# Substitutions in an antibody Fv directed at Legionella pneumophila NusB

Target, transcription antitermination protein NusB: MEKQSIRGKRRARKFALQALYQWLMSGTDLHEIEAQFRTINNMDKVDGEYFCRLLYGIPTHVEALEASLLPYLDREINALNPIELTVLRIGSFELFHCPEIPYKVILDESVSLTKEFGSQEGYRYVNGVLNNLAKQVRSVEVSLDNE

Starting Fv, heavy and light variable domains: VH: EVQLVESGGGLVQPGGSLRLSCAASGFDIDFYEMNWVRQAPGKGLEWVGEIWNFPDEYTTHYAESVKGRFTISRDDSKNSLYLQMNSLKTEDTAVYYCARLEDDSMDFFGIYYDTAPWGQGTTVTVSS VL: DIVMTQTPLSLSVTPGQPASISCKSSQSLDENKGDSYFNWVLQKPGQSPQRLIYEVSKRASGVPDRFSGSGSGTDFTLKISRVEAEDVGVYYCMQDIGKTTFGQGTKLEIK

The two are predicted to dock like this:
């Protein structure tokens, strides 16, 4: 069912934000982080495959993802709010590596994560950065929407 | 605390219109799907419709009995939910509740909040 | 639409005795963790509905442990181990996998 697939992926993004925030702050092994999350949290309503796709995929590509974000940032990466940096990593990963997800959905979900967990105005910054990245990475898709 | 309060009910003739309001406090409706549920006198609960939140572009769905006549809307800046009822029929006579039926409220640290509030209801009577 | 069918529709119980309410769905709720969206709701006399059990078996905040939920697939059960006077009201099963649907309700009364 489409509604439950949307709910499952939304929950997966929330858990991935938490897990990747932990990875950013501690450097704990990803397998340990996954094991801790599955022990502590109720994963029944979560798209577990998508959670793992984010959790393992993002650290593997983090240098390339941050390089691609860099032209659109107004400050150095180490000056970013850690939650907002993690949302940017998730959003950029989805733009590059999840072609089945429309870019507007990726932007809207990233804005929603930032509104819920980030700084009061951070969602505007995240939206601006990811919108600019989408014009580069999803140029055909973005051009079709503007017509 | 967490609260939903409906208003706008009343007596209306068949074919008439009425607009119900639901004011939320203690949480931001921006993050939740919201629902209308009704209960005719002496009858059970009947779902009326839903409206999704921002990431889903406020998509709406309706029970077949009200489709085309009722419209759900929200104003997240006022933390409010609305039900516009047109072409009212006597069978629309009911107590109308707004409710948050979604139960996965969780903070960043994974603390799960088991909250699914229902309002107190507002009575709509459609009678000649 | 998923039809939810409750039995019995009315139940009269002596205080201290157990009660059991059955809810059957028109299609299996197992797919995509769909049973996680199965709930029981209680409407006490003169009150608004309130959630009693969520995710088949989890008690909502403030619900006594004499209430328990169970089931899977198409068959779900609410049990009250010892009925008390404050348990009177109408019990509804419901699901919100897609469009929300409710059972017909089971009125619990004290004998």
């Amino acid at each position: 069912m489409e509604k439950q697939s949307i709910r499952g992926k939304r929950r997966a993004r929330k858990f991935a934000l938490q897990a990747l925030y932990q990875w950013l702050m501690s450097g704990t092994d990803l397998h340990e982080i996954e094991a801790q999350f599955r022990t502590i949290n109720n994963m029944d309503k979560v798209d577990g495959e998508y959670f793992c796709r984010l959790l393992y995929g993002i650290p593997t590509h983090v240098e390339a993802l941050e390089a691609s974000l860099l032209p659109y940032l107004d400050r150095e990466i180490n000056a970013l709010n850690p939650i907002e940096l993690t949302v940017l990593r998730i959003g950029s990963f989805e733009l590059f590596h999840c072609p089945e997800i429309p870019y507007k959905v990726i932007l809207d979900e990233s804005v929603s994560l930032t509104k819920e967990f980030g700084s009061q105005e951070g969602y505007r910054y995240v939206n601006g950065v990811l919108n600019n990245l989408a014009k580069q990475v999803r140029s055909v898709e973005v051009s079709l929407d503007n017509e | 605390e967490v609260q939903l309060v409906e208003s706008g009910g009343g007596l209306v003739q068949p074919g008439g219109s009425l607009r119900l309001s639901c004011a939320a406090s203690g949480f931001d409706i921006d993050f939740y799907e919201m629902n209308w549920v009704r209960q005719a006198p002496g009858k059970g609960l009947e779902w009326v419709g839903e409206i999704w939140n921002f990431p889903d572009e406020y998509t709406t769905h309706y029970a077949e009995s009200v489709k085309g006549r009722f419209t759900i809307s929200r104003d997240d800046s006022k933390n409010s939910l609305y039900l516009q009822m047109n072409s009212l029929k006597t069978e629309d006579t009911a107590v109308y509740y707004c409710a948050r039926l979604e139960d996965d409220s969780m903070d960043f640290f994974g603390i799960y909040y088991d909250t699914a509030p229902w309002g107190q209801g507002t009575t709509v009577t459609v009678s000649s | 639409d998923i039809v939810m069918t409750q039995t019995p529709l009315s139940l009269s119980v002596t205080p201290g005795q157990p009660a059991s309410i059955s809810c059957k769905s028109s299609q299996s709720l197992d797919e995509n963790k769909g049973d996680s969206y199965f709930n029981w709701v209680l409407q006490k006399p003169g009150q608004s509905p309130q959630r009693l059990i969520y995710e088949v078996s989890k008690r909502a905040s403030g619900v006594p442990d004499r209430f328990s939920g169970s089931g899977s697939g198409t068959d779900f059960t609410l049990k009250i181990s010892r009925v008390e006077a404050e348990d009177v009201g109408v019990y509804y099963c419901m699901q919100d996998i897609g469009k929300t649907t409710f059972g017909q309700g089971t009125k619990l009364e004290i004998k």

The site on NusB comprises a helical stretch rich in basic residues (Lys3 to Tyr21), a mostly loop segment (Ile40 to Val46), Ile83, and a helical stretch of mixed charge (Asp108 to Phe117). Binder residues are labelled heavy or light and numbered sequentially along each chain. All structures and binding effects described here are computed predictions, not measurements.

## CDR-H2 and the light-chain loops

Step 1 puts phenylalanine in place of heavy Asn53 and aspartate in place of light Ser36. This variant should bind less tightly than the starting design. The ring packs against target Ile6 and Arg10, while the aspartate keeps serine's contacts with target Lys45 but brings a negative charge near target Asp44. That repulsion may outweigh the added packing. Neither substitution is kept.

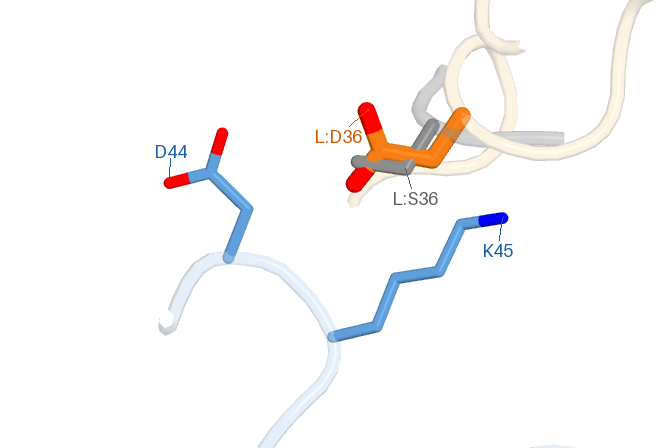
Aspartate (orange) in place of light Ser36 (gray), with target Asp44 and Lys45 (blue). Only one of the repeated predictions is pictured each time, with dashes for its possible hydrogen bonds; the description keeps to bonds found in a majority of the models.

In step 2, with arginine in place of heavy Asn53, the binder's hold is predicted to tighten. Asparagine only grazes target Arg10, whereas arginine lies against it, and heavy Pro55 gains contact with target Glu109. The added packing seems to outweigh the nearby positive charges of target Arg10 and Lys14. This variant becomes the best design so far.

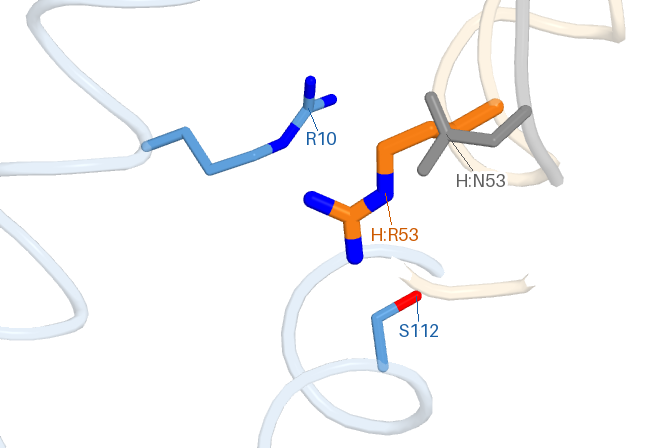
Arginine in place of heavy Asn53, with target Arg10 and Ser112.

For step 3, alanine in place of heavy Pro55, the prediction is a neutral change. Alanine retains contact with target Asp108 and Glu109 but loses Ser112. Salt bridges appear elsewhere, to target Arg10 and Glu109, and may compensate. Proline is retained.

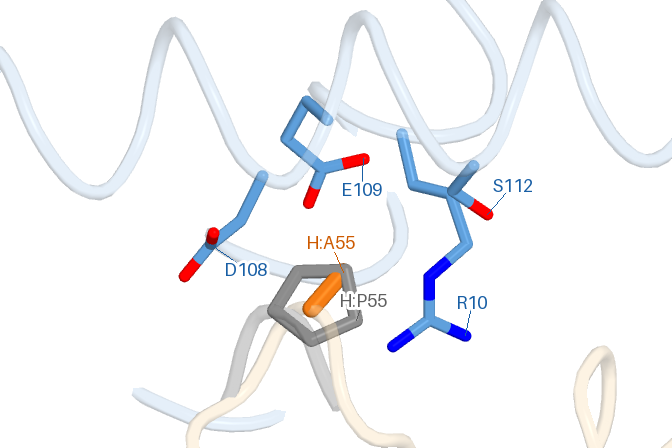
Alanine in place of heavy Pro55, with target Arg10, Asp108, Glu109 and Ser112.

Step 4, threonine in place of light Ser36 with glutamate in place of light Lys58, is predicted to be strongly affinity-reducing. Beforehand, the serine rests against target Lys45 with a backbone hydrogen bond, and the lysine scarcely reaches target Asn42. The variant cannot be placed reliably on NusB, so contacts cannot explain the loss. Both substitutions are dropped.

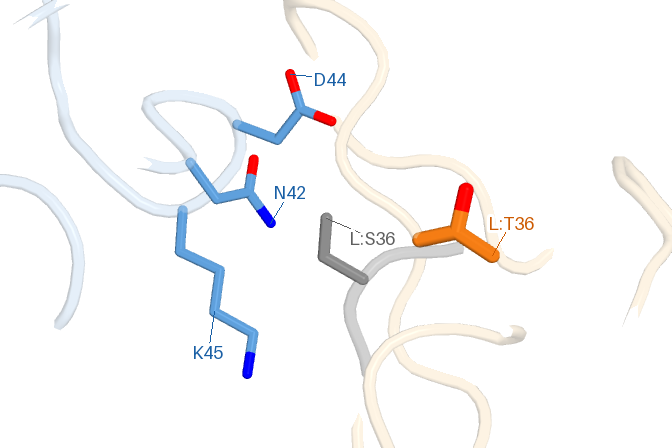
Threonine in place of light Ser36, overlaid on the earlier design's pose, with target Asn42, Asp44 and Lys45.

Step 5 puts valine in place of heavy Asp56 and arginine in place of light Ile97. The variant should bind less tightly than the best design so far. Valine trades a salt bridge with target Arg10 for contact with target Lys104. Arginine keeps the backbone hydrogen bond to target Gln4 but loses isoleucine's packing there. Salt bridges to target Lys3 and Asp44 also disappear, suggesting poorer charge pairing overall. Neither substitution is kept.

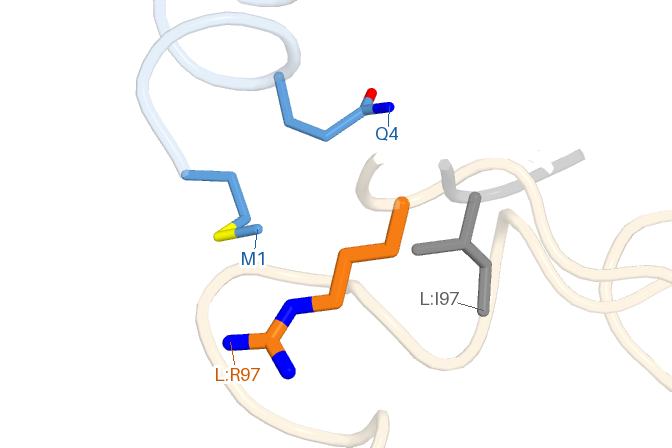
Arginine in place of light Ile97, with target Met1 and Gln4.

## Aromatic and charged contacts across the site

In step 6, with leucine in place of both heavy Trp52 and heavy Phe108, the hold is expected to loosen. Tryptophan packs against target Lys3 and Ile6, while its replacement only brushes Lys3. Phenylalanine sits among target Leu17, Gln18, Tyr21, Ile83 and Phe117; its replacement instead meets target Phe37 and makes a backbone hydrogen bond to Gln18. The rings probably cover these surfaces better than leucine can, and both are retained.

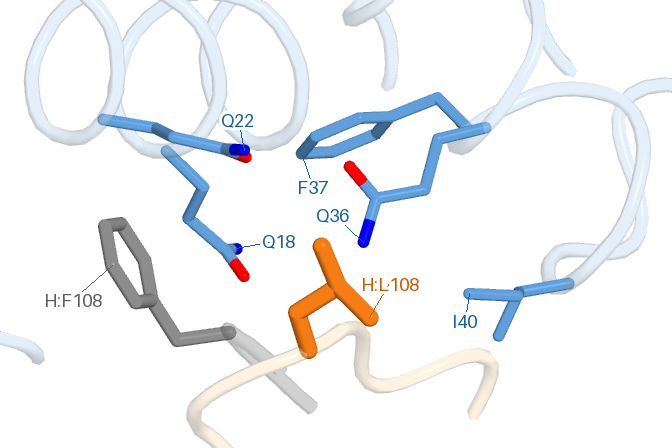
Leucine in place of heavy Phe108, with the earlier binder overlaid on the new pose, near target Gln18, Phe37 and Ile40.

For step 7, alanine in place of heavy Glu50 and histidine in place of light Lys33, the prediction is a setback. The original residues form salt bridges with target Lys3 and Asp44, respectively. Short, uncharged alanine and mostly neutral histidine preserve neither, and heavy Asp56 also loses its bridge to target Arg10. These losses plausibly explain the result, and the variant is set aside.

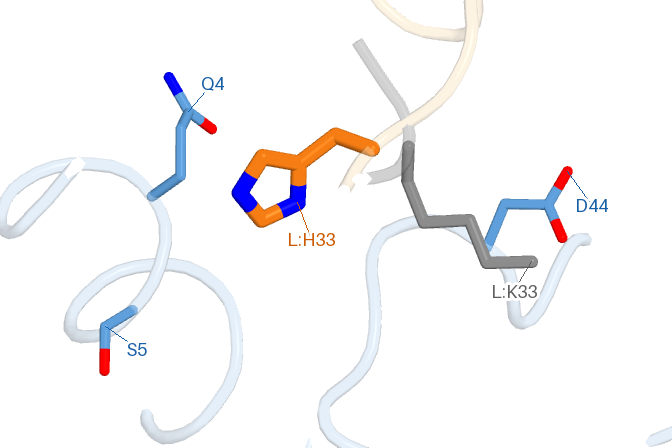
Histidine in place of light Lys33, with target Gln4, Ser5 and Asp44.

## The heavy-chain loops

Step 8, glutamate in place of both heavy Asp30 and heavy Asp104, is computed to be affinity-enhancing. At heavy position 30, a marginal contact with target Lys115 becomes a salt bridge, presumably because glutamate reaches one carbon farther. At heavy position 104, a faint contact with target Lys14 gives way to no stable contact. The new bridge could explain the gain, but the substitutions are not tested separately. Both are carried forward.

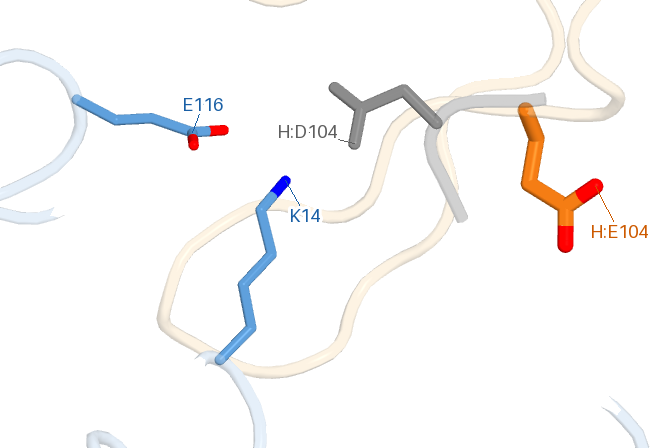
Glutamate in place of heavy Asp104, with target Lys14 and Glu116.

Step 9 puts leucine in place of heavy Phe31 and asparagine in place of heavy Arg53. This variant should bind far less tightly than the best design so far. Leucine keeps contact with target Glu116 but exchanges Lys115 for Ser112. Asparagine hydrogen-bonds to target Arg10 without arginine's packing. Relief of charge repulsion apparently cannot offset the smaller side chains, though their shares in the loss are unknown. Neither is kept.

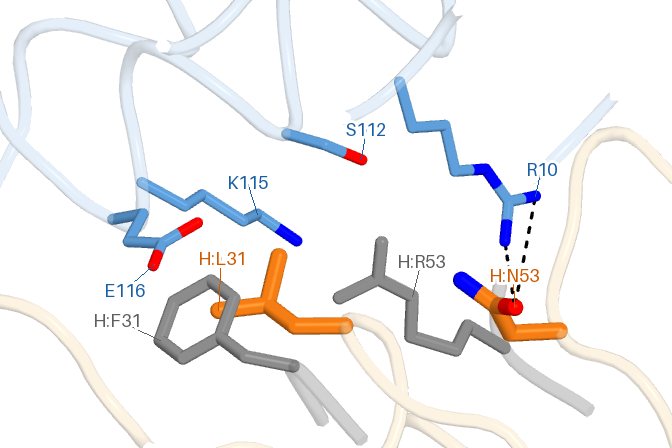
Leucine in place of heavy Phe31 and asparagine in place of heavy Arg53, with target Arg10, Ser112, Lys115 and Glu116.

In step 10, with aspartate in place of heavy Arg53 and leucine in place of heavy Phe108, the modelled hold loosens. Aspartate forms a salt bridge with target Arg10, while leucine keeps target Ile83 and Phe117 but loses Leu17, Gln18 and Tyr21. Light-chain backbone hydrogen bonds to target Arg7 and Lys45 also vanish. The new charge pair seems insufficient to repay these losses, and the variant is dropped.

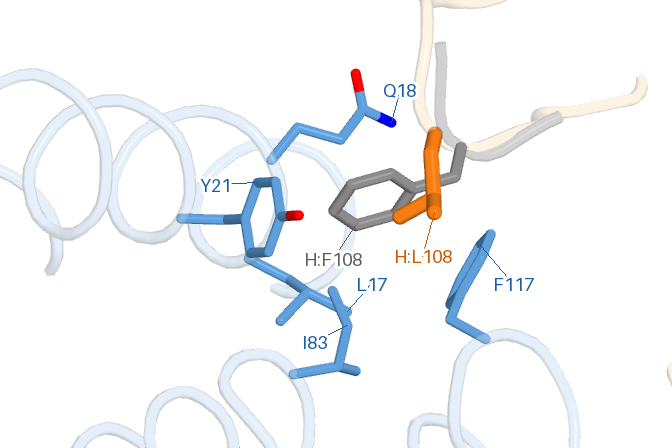
Leucine in place of heavy Phe108, with target Leu17, Gln18, Tyr21, Ile83 and Phe117.

For step 11, aspartate in place of heavy Glu104 and tyrosine in place of heavy Asp107, the prediction is an improvement. The restored aspartate forms a salt bridge with target Arg11. Heavy Asp107 only skims target Gln18 and Phe117, whereas tyrosine packs against target Ile40 and makes a backbone hydrogen bond to Asn41. Heavy Glu102 and Met106 gain contacts as heavy Phe108 gives some up, so the benefit may come from a resettling of CDR-H3. Both substitutions are carried forward.

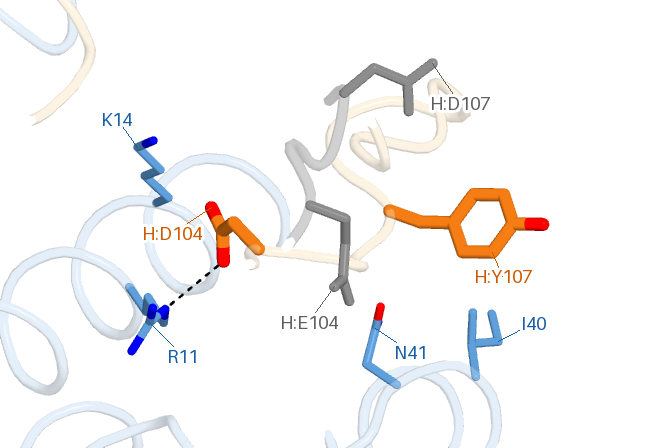
Tyrosine in place of heavy Asp107 and aspartate in place of heavy Glu104, with the earlier binder overlaid on the new pose, near target Arg11, Lys14, Ile40 and Asn41.

Step 12, isoleucine in place of heavy Glu30 with asparagine in place of heavy Asp104, is predicted to be strongly affinity-reducing. Salt bridges to target Lys115 and Arg11 both fade to marginal contacts. Asparagine resembles aspartate in shape but lacks its charge, suggesting that charge matters at one or both positions. The acidic residues stay.

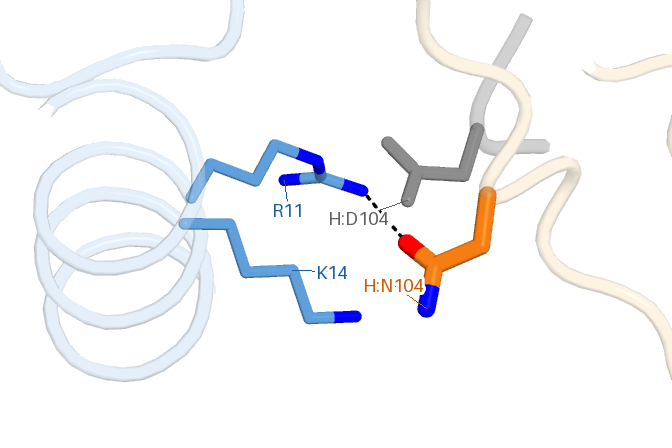
Asparagine in place of heavy Asp104, with target Arg11 and Lys14.

Step 13 again puts alanine in place of heavy Pro55. This variant should bind less tightly than the best design so far. Both residues pack against target Asp108 and Glu109, and heavy Arg53 even gains a salt bridge to Glu109, so the contacts do not explain the loss. The contrast with step 3 suggests dependence on the surrounding sequence. Proline stays.

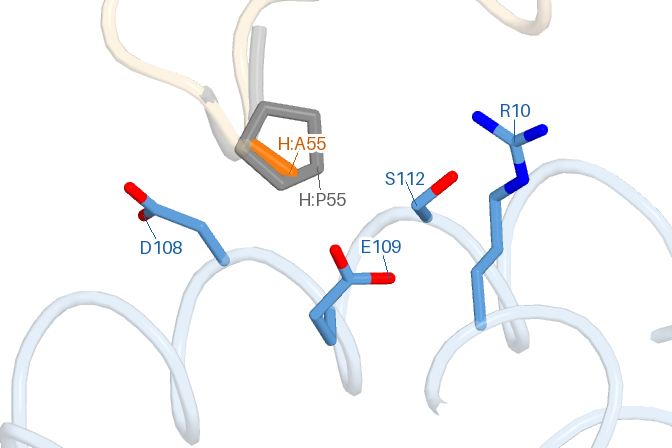
Alanine in place of heavy Pro55, with target Arg10, Asp108, Glu109 and Ser112.

## CDR-L3

In step 14, with serine in place of light Asp96 and arginine in place of light Ile97, the hold is predicted to loosen. Serine keeps a backbone hydrogen bond to target Arg7 but loses the one to Gln4, along with the salt bridges to Lys3 and Arg7. Arginine preserves isoleucine's backbone bond to target Gln4. A more positive loop probably suits this basic surface poorly. Neither substitution is kept.

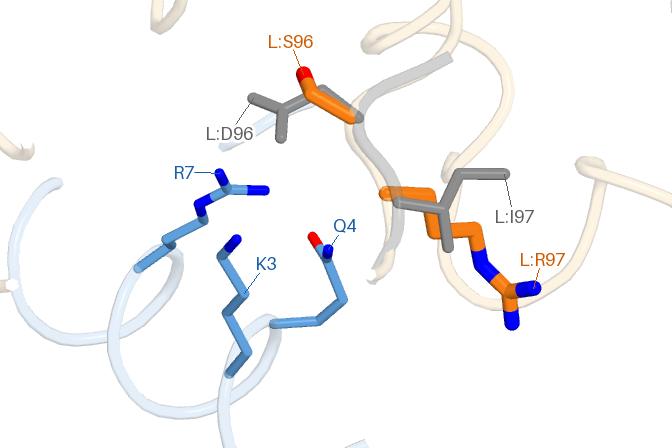
Serine in place of light Asp96 and arginine in place of light Ile97, with target Lys3, Gln4 and Arg7.

## The whole interface

The best design overall, from step 11: VH: EVQLVESGGGLVQPGGSLRLSCAASGFDIEFYEMNWVRQAPGKGLEWVGEIWRFPDEYTTHYAESVKGRFTISRDDSKNSLYLQMNSLKTEDTAVYYCARLEDDSMYFFGIYYDTAPWGQGTTVTVSS VL: DIVMTQTPLSLSVTPGQPASISCKSSQSLDENKGDSYFNWVLQKPGQSPQRLIYEVSKRASGVPDRFSGSGSGTDFTLKISRVEAEDVGVYYCMQDIGKTTFGQGTKLEIK

It differs from the start by heavy Glu30, Arg53 and Tyr107, and is predicted to bind far more tightly, in a confidently modelled pose.

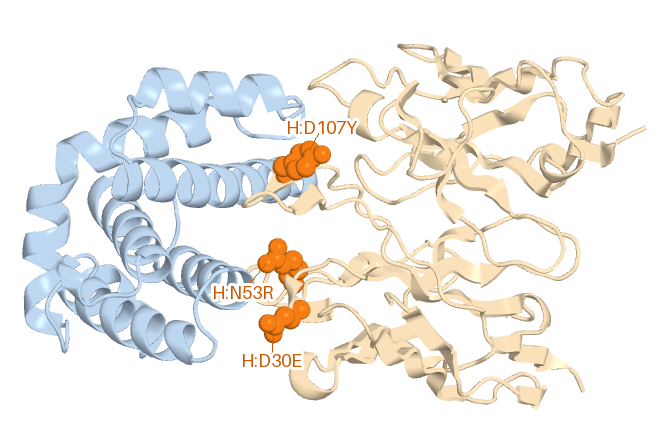
The final complex, with NusB pale blue, the binder pale orange and side chains that differ from the start as orange spheres.

The predictions favor acidic side chains facing NusB's basic residues: heavy Glu33, heavy Glu50 and light Asp96 around target Lys3 and Arg7; heavy Asp56 at target Arg10; heavy Glu102 and Asp104 at target Arg11; heavy Asp103 and light Glu55 at target Lys45; and heavy Glu30 at target Lys115. Heavy position 53 is an exception. Arginine there packs against target Arg10, hydrogen-bonds to target Ser112 in the final model, and provides the only gain traced to a single substitution.

They also favor aromatic residues at heavy positions 31, 52, 107 and 108, and proline at heavy position 55. In the final model, heavy Phe109 covers the largely hydrophobic target patch around Leu17, Tyr21 and Ile83, with heavy Phe108 alongside on target Lys14, Phe15 and Phe117. Changes to avoid, judged from paired substitutions, are neutralizing salt-bridging acids, reducing interface rings to leucine, putting aspartate or threonine in place of light Ser36, and putting arginine in place of light Ile97.